The target is a YkgJ family cysteine cluster protein.

Target sequence: MSKRRFWHQGLKFQCYQCGNCCTFPGGSVYGSEKEFRKIAKHLALPFEEFLEQYTESIDGLVSLKSPGNGPCILYDNGCSVYPARPSQCRTFPFWSDILKSPDRWDEQAETCRGIDKGKFWSKKEIKTQLDANTKIPMKTEPSP

Starting minibinder sequence: NPMEKYLSAKERKQLRDEAYEAYKNGDFVKSARIYAQLPPDPYIGLLLGRLLVAKGTSEKDKKQVIKIMKGREYDDEEIEKFMKANREYQ

Folding the sequences together gives this model.
């Protein structure tokens, strides 16, 4: 008897690029080194310069800056690097923590216009998004 | 927990700093309790799993961290995934 989850029937979601998720105050946006190199390339910056200008250490991990505990540093009336978004942003709202319950899913509609709209995502497609978020983010410090 | 979504940006940053400092100091249960208060995030499970495989984590601490993770609704399969990811990265 397999345990059934509410998202196994599929969910509707469409990103309308409104940028509201970029403006979550003091949000942490982690990524792998490969993902941050992709962003740096999109910005036409050397990787070391990108890290110095656009990232900070949170939890011992590299995160995009949120200056003054405000929006993501790459927010400029939307995501300024939308094609190069790290998997955290690209896979939203298909995160393990959001998919724990219908209530957590429904709460995302308070800020995201695309919840329950647009494309139908099958169980298989949602699982692919969940699995994409099992990569370890880039570390800023050695493990103890 | 509906109170999690009302944390200010400053409060969330302070909690993350405290959780990371506890982790660095080997206070793995304290670190886990703090991380478990944070709003939904794709990496909280991995950060909790990091505590389970950290050097010096006692069996007593591991049991308590797992209890905290189950309180955040992570199941055994997810916990194993988070531990495996942390072991393979290191």
């Amino acid at each position: 008897m397999s345990k059934r989850r509410f998202w196994h029937q599929g969910l509707k979601f469409q990103c309308y690029q409104c940028g509201n998720c970029c403006t979550f105050p003091g949000g942490s946006v982690y990524g792998s080194e490969k993902e941050f190199r992709k962003i740096a390339k999109h910005l036409a910056l050397p990787f070391e310069e990108f890290l110095e200008q656009y990232t900070e250490s949170i939890d011992g991990l590299v995160s995009l800056k949120s200056p003054g505990n405000g929006p993501c540093i790459l927010y400029d009336n939307g995501c300024s690097v939308y094609p190069a978004r790290p998997s955290q942003c690209r896979t939203f709202p298909f995160w393990s923590d959001i998919l724990k319950s219908p209530d957590r899913w429904d709460e995302q509609a308070e800020t995201c216009r695309g919840i329950d709209k647009g494309k139908f995502w099958s169980k298989k497609e949602i699982k692919t998004q969940l699995d994409a978020n099992t990569k370890i983010p880039m570390k800023t410090e050695p493990s103890p | 927990n509906p109170m999690e979504k009302y944390l200010s940006a400053k409060e969330r940053k302070q909690l993350r700093d405290e959780a990371y400092e506890a982790y660095k100091n080997g206070d793995f249960v304290k670190s886990a309790r703090i991380y478990a208060q944070l709003p939904p995030d794709p990496y909280i499970g991995l950060l909790l799993g990091r505590l389970l495989v950290a050097k010096g984590t006692s069996e007593k601490d591991k049991k308590q961290v797992i209890k905290i993770m189950k309180g955040r609704e992570y199941d055994d399969e997810e916990i194993e995934k988070f531990m495996k990811a942390n072991r393979e990265y290191q």

All structures and binding effects here are model predictions, and experiments might show something different.

## Mutant 1: R16M

The predicted effect of R16M on binding, judged against the starting design, is neutral. Binder Arg16, in helix 1, forms a salt bridge with target Asp59, hydrogen-bonds to Tyr30 and lies against Ile58. Methionine keeps only a nonpolar contact with Asp59, so the charge appears dispensable here. The starting design remains the incumbent, the best design so far and the basis for the next mutant.

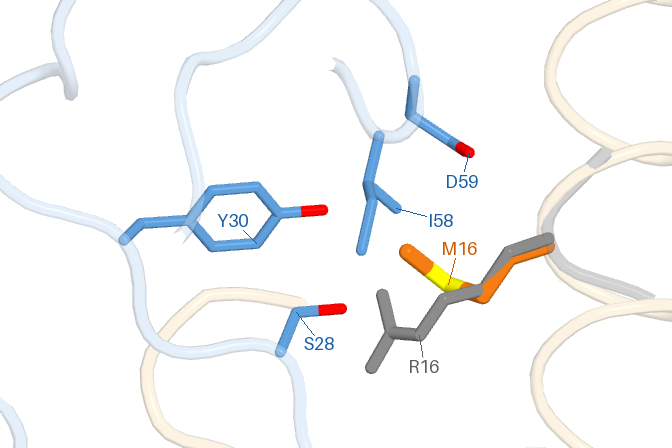
R16M beside target Tyr30, Ile58 and Asp59, with the old side chain gray, the new one orange and target residues blue. Here and below, any dashes link polar atoms that lie close in one sampled model; a bond that most other predictions lack is treated as absent in the text.

## Mutant 2: R12Q

The R12Q replacement enhances predicted affinity for the target. In helix 1, arginine touches target Phe24 and hydrogen-bonds to the Pro25 backbone, whereas glutamine rests against Pro25 and Gly26. Nearby, binder Lys10 gains contact with target Asn69, and binder Lys13 bonds to target Ser66. The shorter, uncharged side chain may let the helix settle better. R12Q is carried forward.

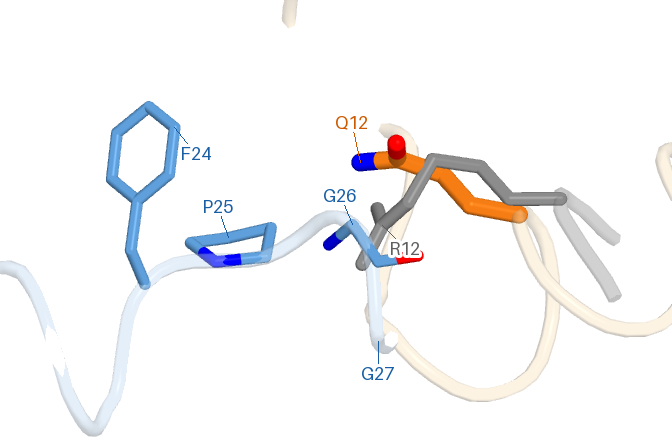
R12Q with target residues Phe24 through Gly27.

## Mutant 3: R16I

For R16I, the prediction is weaker binding than the incumbent's. Isoleucine loses the bonds to target Tyr30 and Asp59 and only grazes the surrounding surface. Methionine gives up the same bonds without penalty, so shape is the likelier cause: a flexible, unbranched chain can reach Asp59 more readily than a short, β-branched one. Arg16 stays.

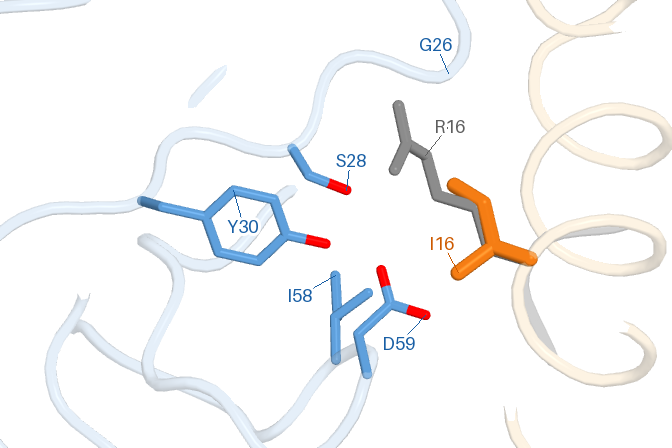
R16I among target Gly26, Ser28, Tyr30, Ile58 and Asp59.

## Mutant 4: Y74V

After Y74V, the binder is expected to roughly match the incumbent in affinity. This loop tyrosine donates a hydrogen bond to target Asp97 and leans on Lys100; valine loses the bond and scarcely reaches the lysine. A new contact between binder Tyr20 and target Glu141 might compensate. The replacement is not kept.

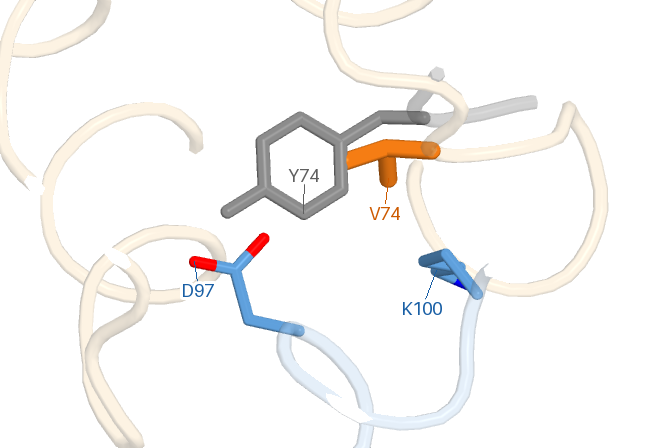
Y74V opposite target Asp97 and Lys100.

## Mutant 5: Y23F

In a word, the prediction for Y23F is neutral. Either ring at this helix 1 position sits against target Pro144, suggesting that the hydroxyl adds little. The incumbent is unchanged.

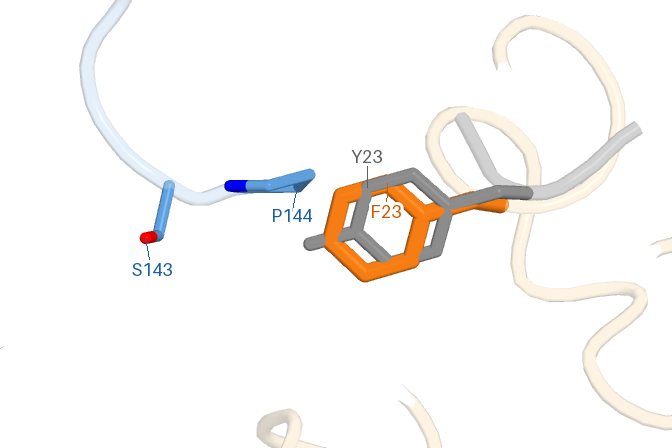
Y23F near target Ser143 and Pro144.

## Mutant 6: R72N

The computed effect of R72N, judged against the incumbent, is a reduction in binding. From helix 4, binder Arg72 forms a salt bridge with target Asp97 and a backbone hydrogen bond to target Arg104. Asparagine, short and neutral, loses both. It also removes a positive charge close to Arg104, but that relief apparently does not cover the loss. Arg72 is retained.

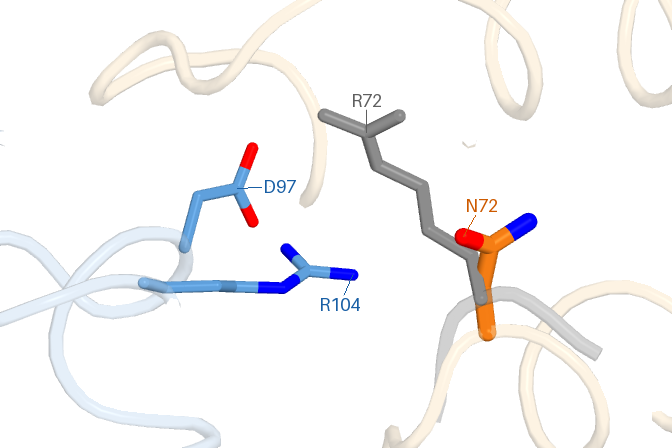
R72N with target Asp97 and Arg104.

## Mutant 7: Y89W

The Y89W replacement is neutral with respect to modelled affinity. Binder Tyr89, in helix 5, contacts target Ile136. Tryptophan also reaches Leu61, Pro137 and Lys139, and its backbone bonds to Lys139, while binder Leu46 loses touch with Ile136. A broader footprint need not mean a net gain, and the incumbent stands.

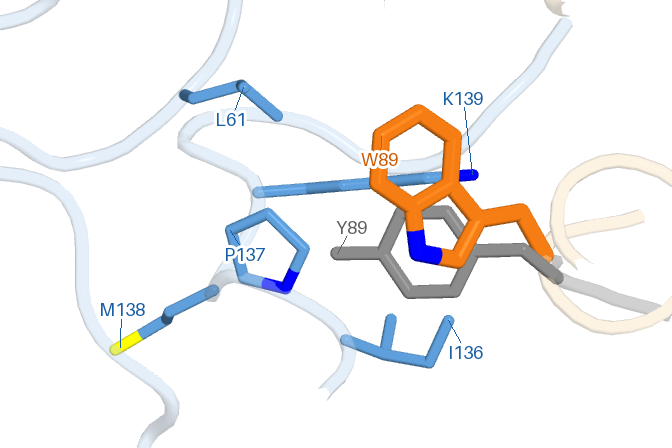
Y89W beside target Leu61 and Ile136 through Lys139.

## Mutant 8: K10R

For K10R, predicted binding is essentially unchanged. Lysine and arginine are both long and positively charged, and either touches target Asn69 from helix 1. The binder keeps Lys10.

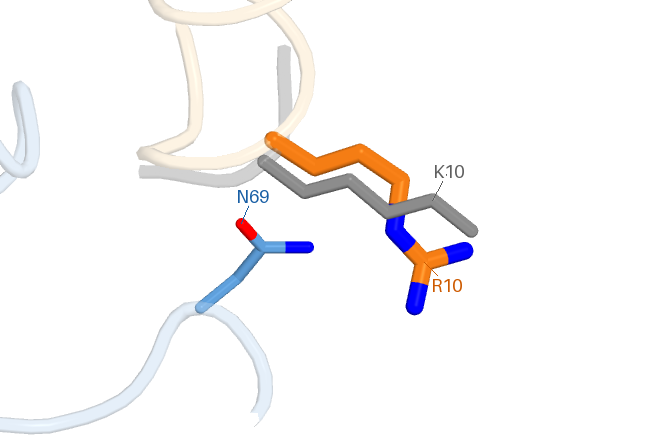
K10R next to target Asn69.

## Mutant 9: Y43E

After Y43E, the binder is predicted to show a large loss in affinity. The ring of binder Tyr43 extends from a loop to meet target Tyr30, Gln88 and Pro137; glutamate retains only Tyr30. More distant contacts made by binder Lys10, Lys13 and Pro40 also disappear. The site probably needs a broad aromatic surface and poorly accommodates a carboxylate, which is costly to remove from water. The mutant is set aside.

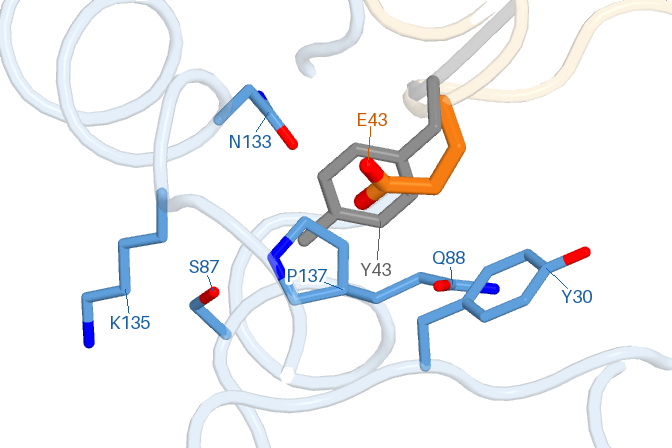
Y43E among target Tyr30, Gln88, Asn133 and Pro137.

## Mutant 10: Y89A

Summed up in a word, the modelled binding of Y89A is better. Alanine still touches target Ile136, and its backbone bonds to target Lys139. Binder Asn86 now meets Ile136 too, and binder Tyr43 settles against target Asn133.

Tryptophan makes the same backbone bond without benefit, so that bond alone is an unlikely explanation. A small side chain with a strong preference for helices may instead let helix 5 fit more closely. Y89A joins R12Q in the incumbent.

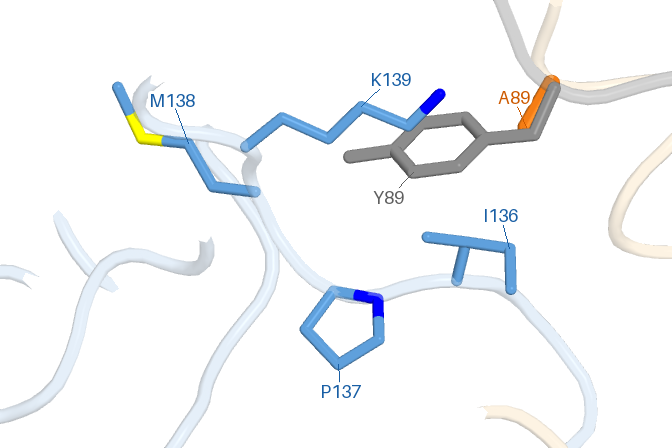
Y89A alongside target Ile136 through Lys139.

## Mutant 11: Y20K

Judged against the new incumbent, Y20K brings a reduction in predicted binding. From helix 1, both side chains lie over target Asp59 and Gly60, but only tyrosine hydrogen-bonds to Glu141. The contacts just gained by binder Tyr43 and Asn86 also lapse. A positive charge might seem suited to these acidic neighbors, yet no salt bridge appears, and the rigid ring may fit better. Tyr20 stays.

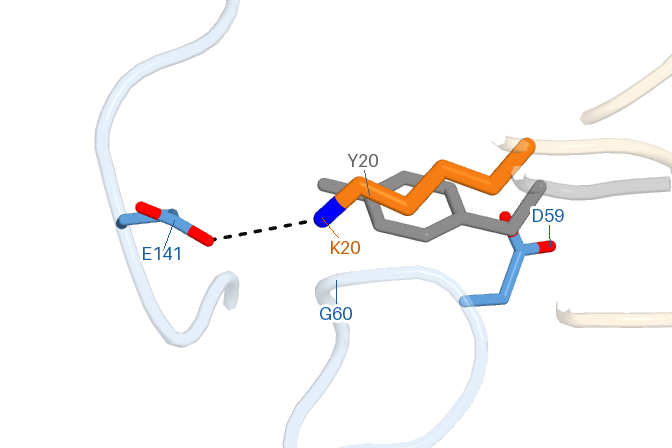
Y20K near target Asp59, Gly60 and Glu141.

## Mutant 12: D41S

The D41S replacement reduces computed affinity. This loop residue bonds to target Asp97 through its backbone, as serine also does, so the direct contact does not explain the result. Elsewhere, binder Met3 and Lys13 lose contacts, and binder Arg16 trades target Tyr30 for Gly26 and Ser28. Aspartate may help shape the loop and thereby position the binder. It is retained.

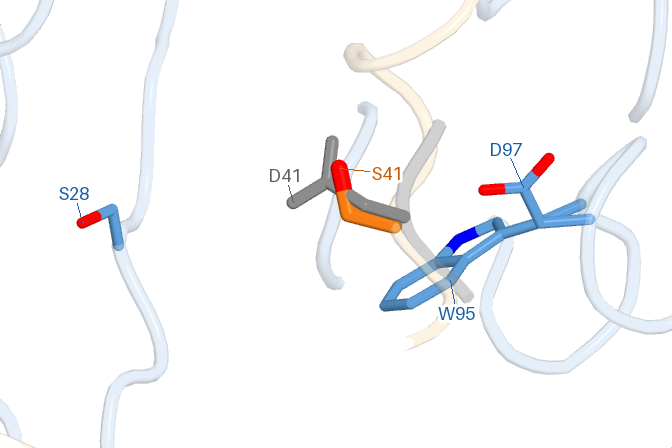
D41S with target Ser28, Trp95 and Asp97.

## Mutant 13: Y43F

For Y43F, the prediction is binding on a par with the incumbent's. Phenylalanine gives up hydrogen bonds to target Ser87 and Asn133 but preserves the ring contacts with Tyr30, Gln88, Asn133 and Pro137. Read alongside Y43E, this points to the ring as the important part of the residue. The incumbent is unchanged.

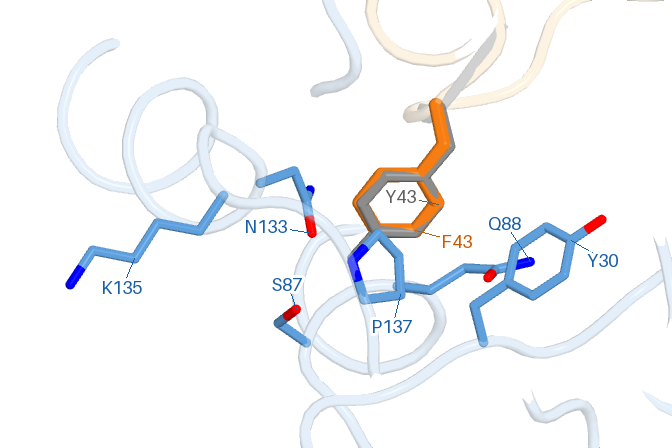
Y43F among target Tyr30, Ser87, Gln88, Asn133 and Pro137.

## Mutant 14: A9G and D41S

After A9G and D41S together, the binder is expected to lose affinity. Position 9, in helix 1, only skims the target near Gly26 and Asn69 with either residue. Binder Ser41 keeps the backbone bond to target Asp97, but binder Arg16 loses its bonds to target Tyr30 and Asp59. Glycine can destabilize a helix, but D41S is already unfavorable alone, so the contribution of A9G is unresolved. Neither is kept.

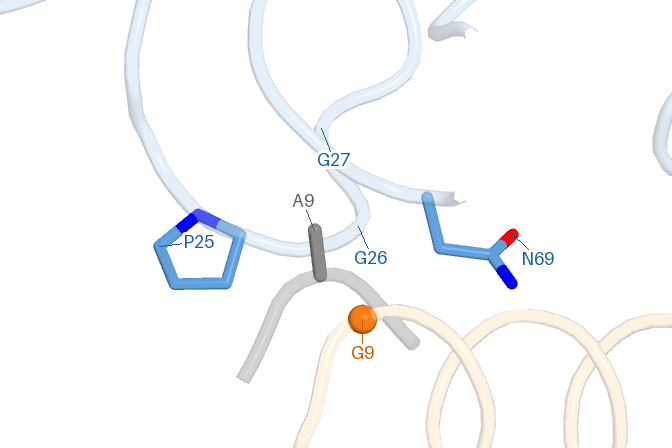
A9G near target Pro25, Gly26, Gly27 and Asn69.

## Mutant 15: Y74L

In a word, the predicted binding of Y74L is worse. Like valine, leucine loses the bond to target Asp97 and most contact with Lys100. Since valine is tolerated, albeit in an earlier incumbent, these losses do not fully explain the outcome. Here binder Tyr43 also disengages from target Asn133, which may signal a wider shift in fit. Tyr74 stays.

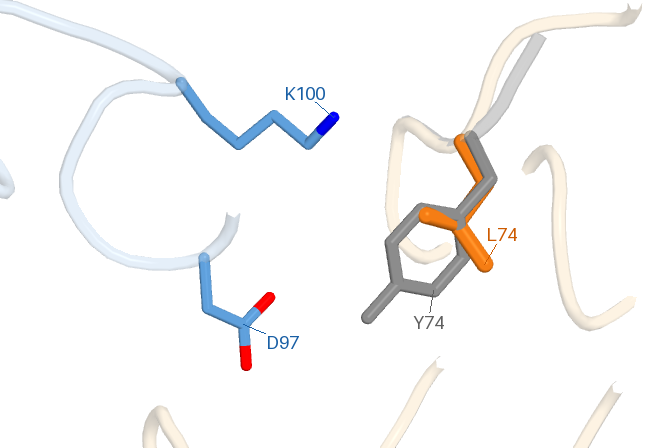
Y74L facing target Asp97 and Lys100.

## Mutant 16: K13R and Q37R

The combined effect of K13R and Q37R on modelled binding is an improvement. In helix 1, Arg13 preserves lysine's salt bridge with target Glu56 and exchanges contacts with Gly27 and Ser66 for one with Ile58. Its longer side chain may suit this target strand. Binder position 37, in helix 2, makes no lasting contact before or after, but could act indirectly. Neither replacement is tested alone, so the credit belongs to the pair, and both enter the incumbent.

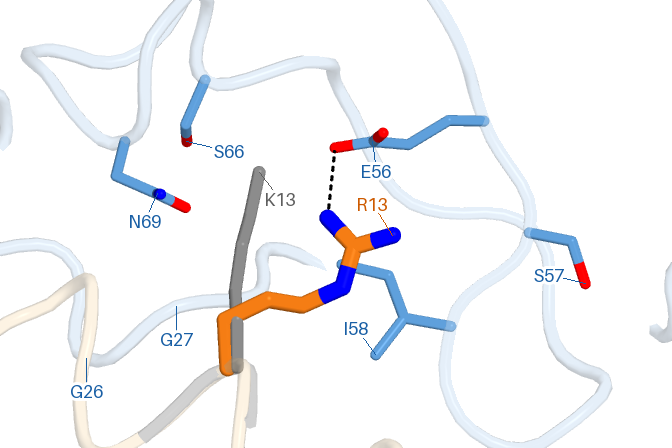
K13R among target Gly27, Glu56, Ile58 and Ser66.

## Mutant 17: Y74F

The Y74F replacement leaves predicted affinity about the same. Phenylalanine cannot hydrogen-bond to target Asp97, but its ring still lies along target Lys100. As with valine, the hydroxyl appears dispensable. The incumbent stands.

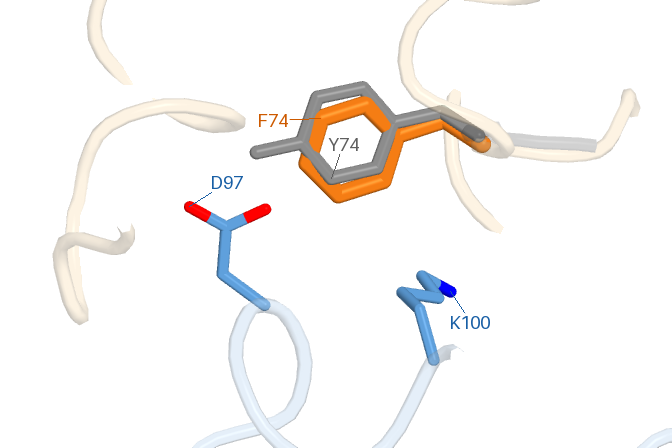
Y74F beside target Asp97 and Lys100.

## The resulting design

The best design overall is mutant 16, which carries R12Q, K13R, Q37R and Y89A. It is predicted to bind far better than the starting design, and its interface is modelled with confidence.

Final sequence: NPMEKYLSAKEQRQLRDEAYEAYKNGDFVKSARIYARLPPDPYIGLLLGRLLVAKGTSEKDKKQVIKIMKGREYDDEEIEKFMKANREAQ

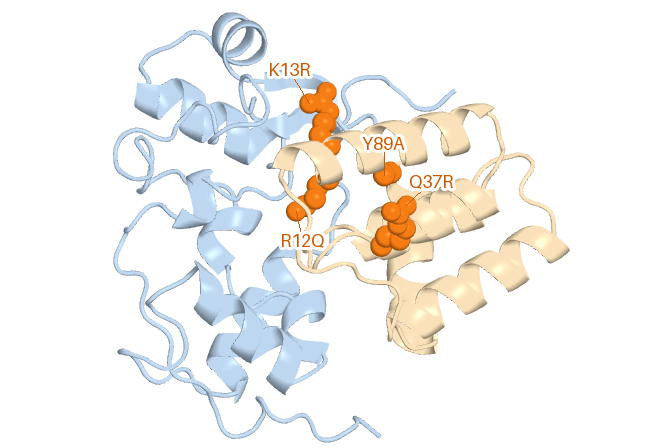
The final complex, with the target pale blue, the binder pale orange and side chains that differ from the start shown as orange spheres.

Against this target, the predictions most clearly favor an aromatic ring at binder position 43, set against target Tyr30, Gln88 and Pro137; its hydroxyl is optional. Around target Asp97, they favor binder Arg72 for its salt bridge and Asp41, perhaps for loop shape. Binder position 74 accepts tyrosine or phenylalanine, and valine in an earlier background. Near target Asp59, the preferred binder residues are tyrosine at 20 and a long, flexible side chain, arginine or methionine, at 16.

The predicted gains come from glutamine at binder position 12, alanine at 89, and arginines at 13 and 37 taken together. The replacements to avoid are glutamate at 43 above all, along with isoleucine at 16, lysine at 20, serine at 41, asparagine at 72 and leucine at 74.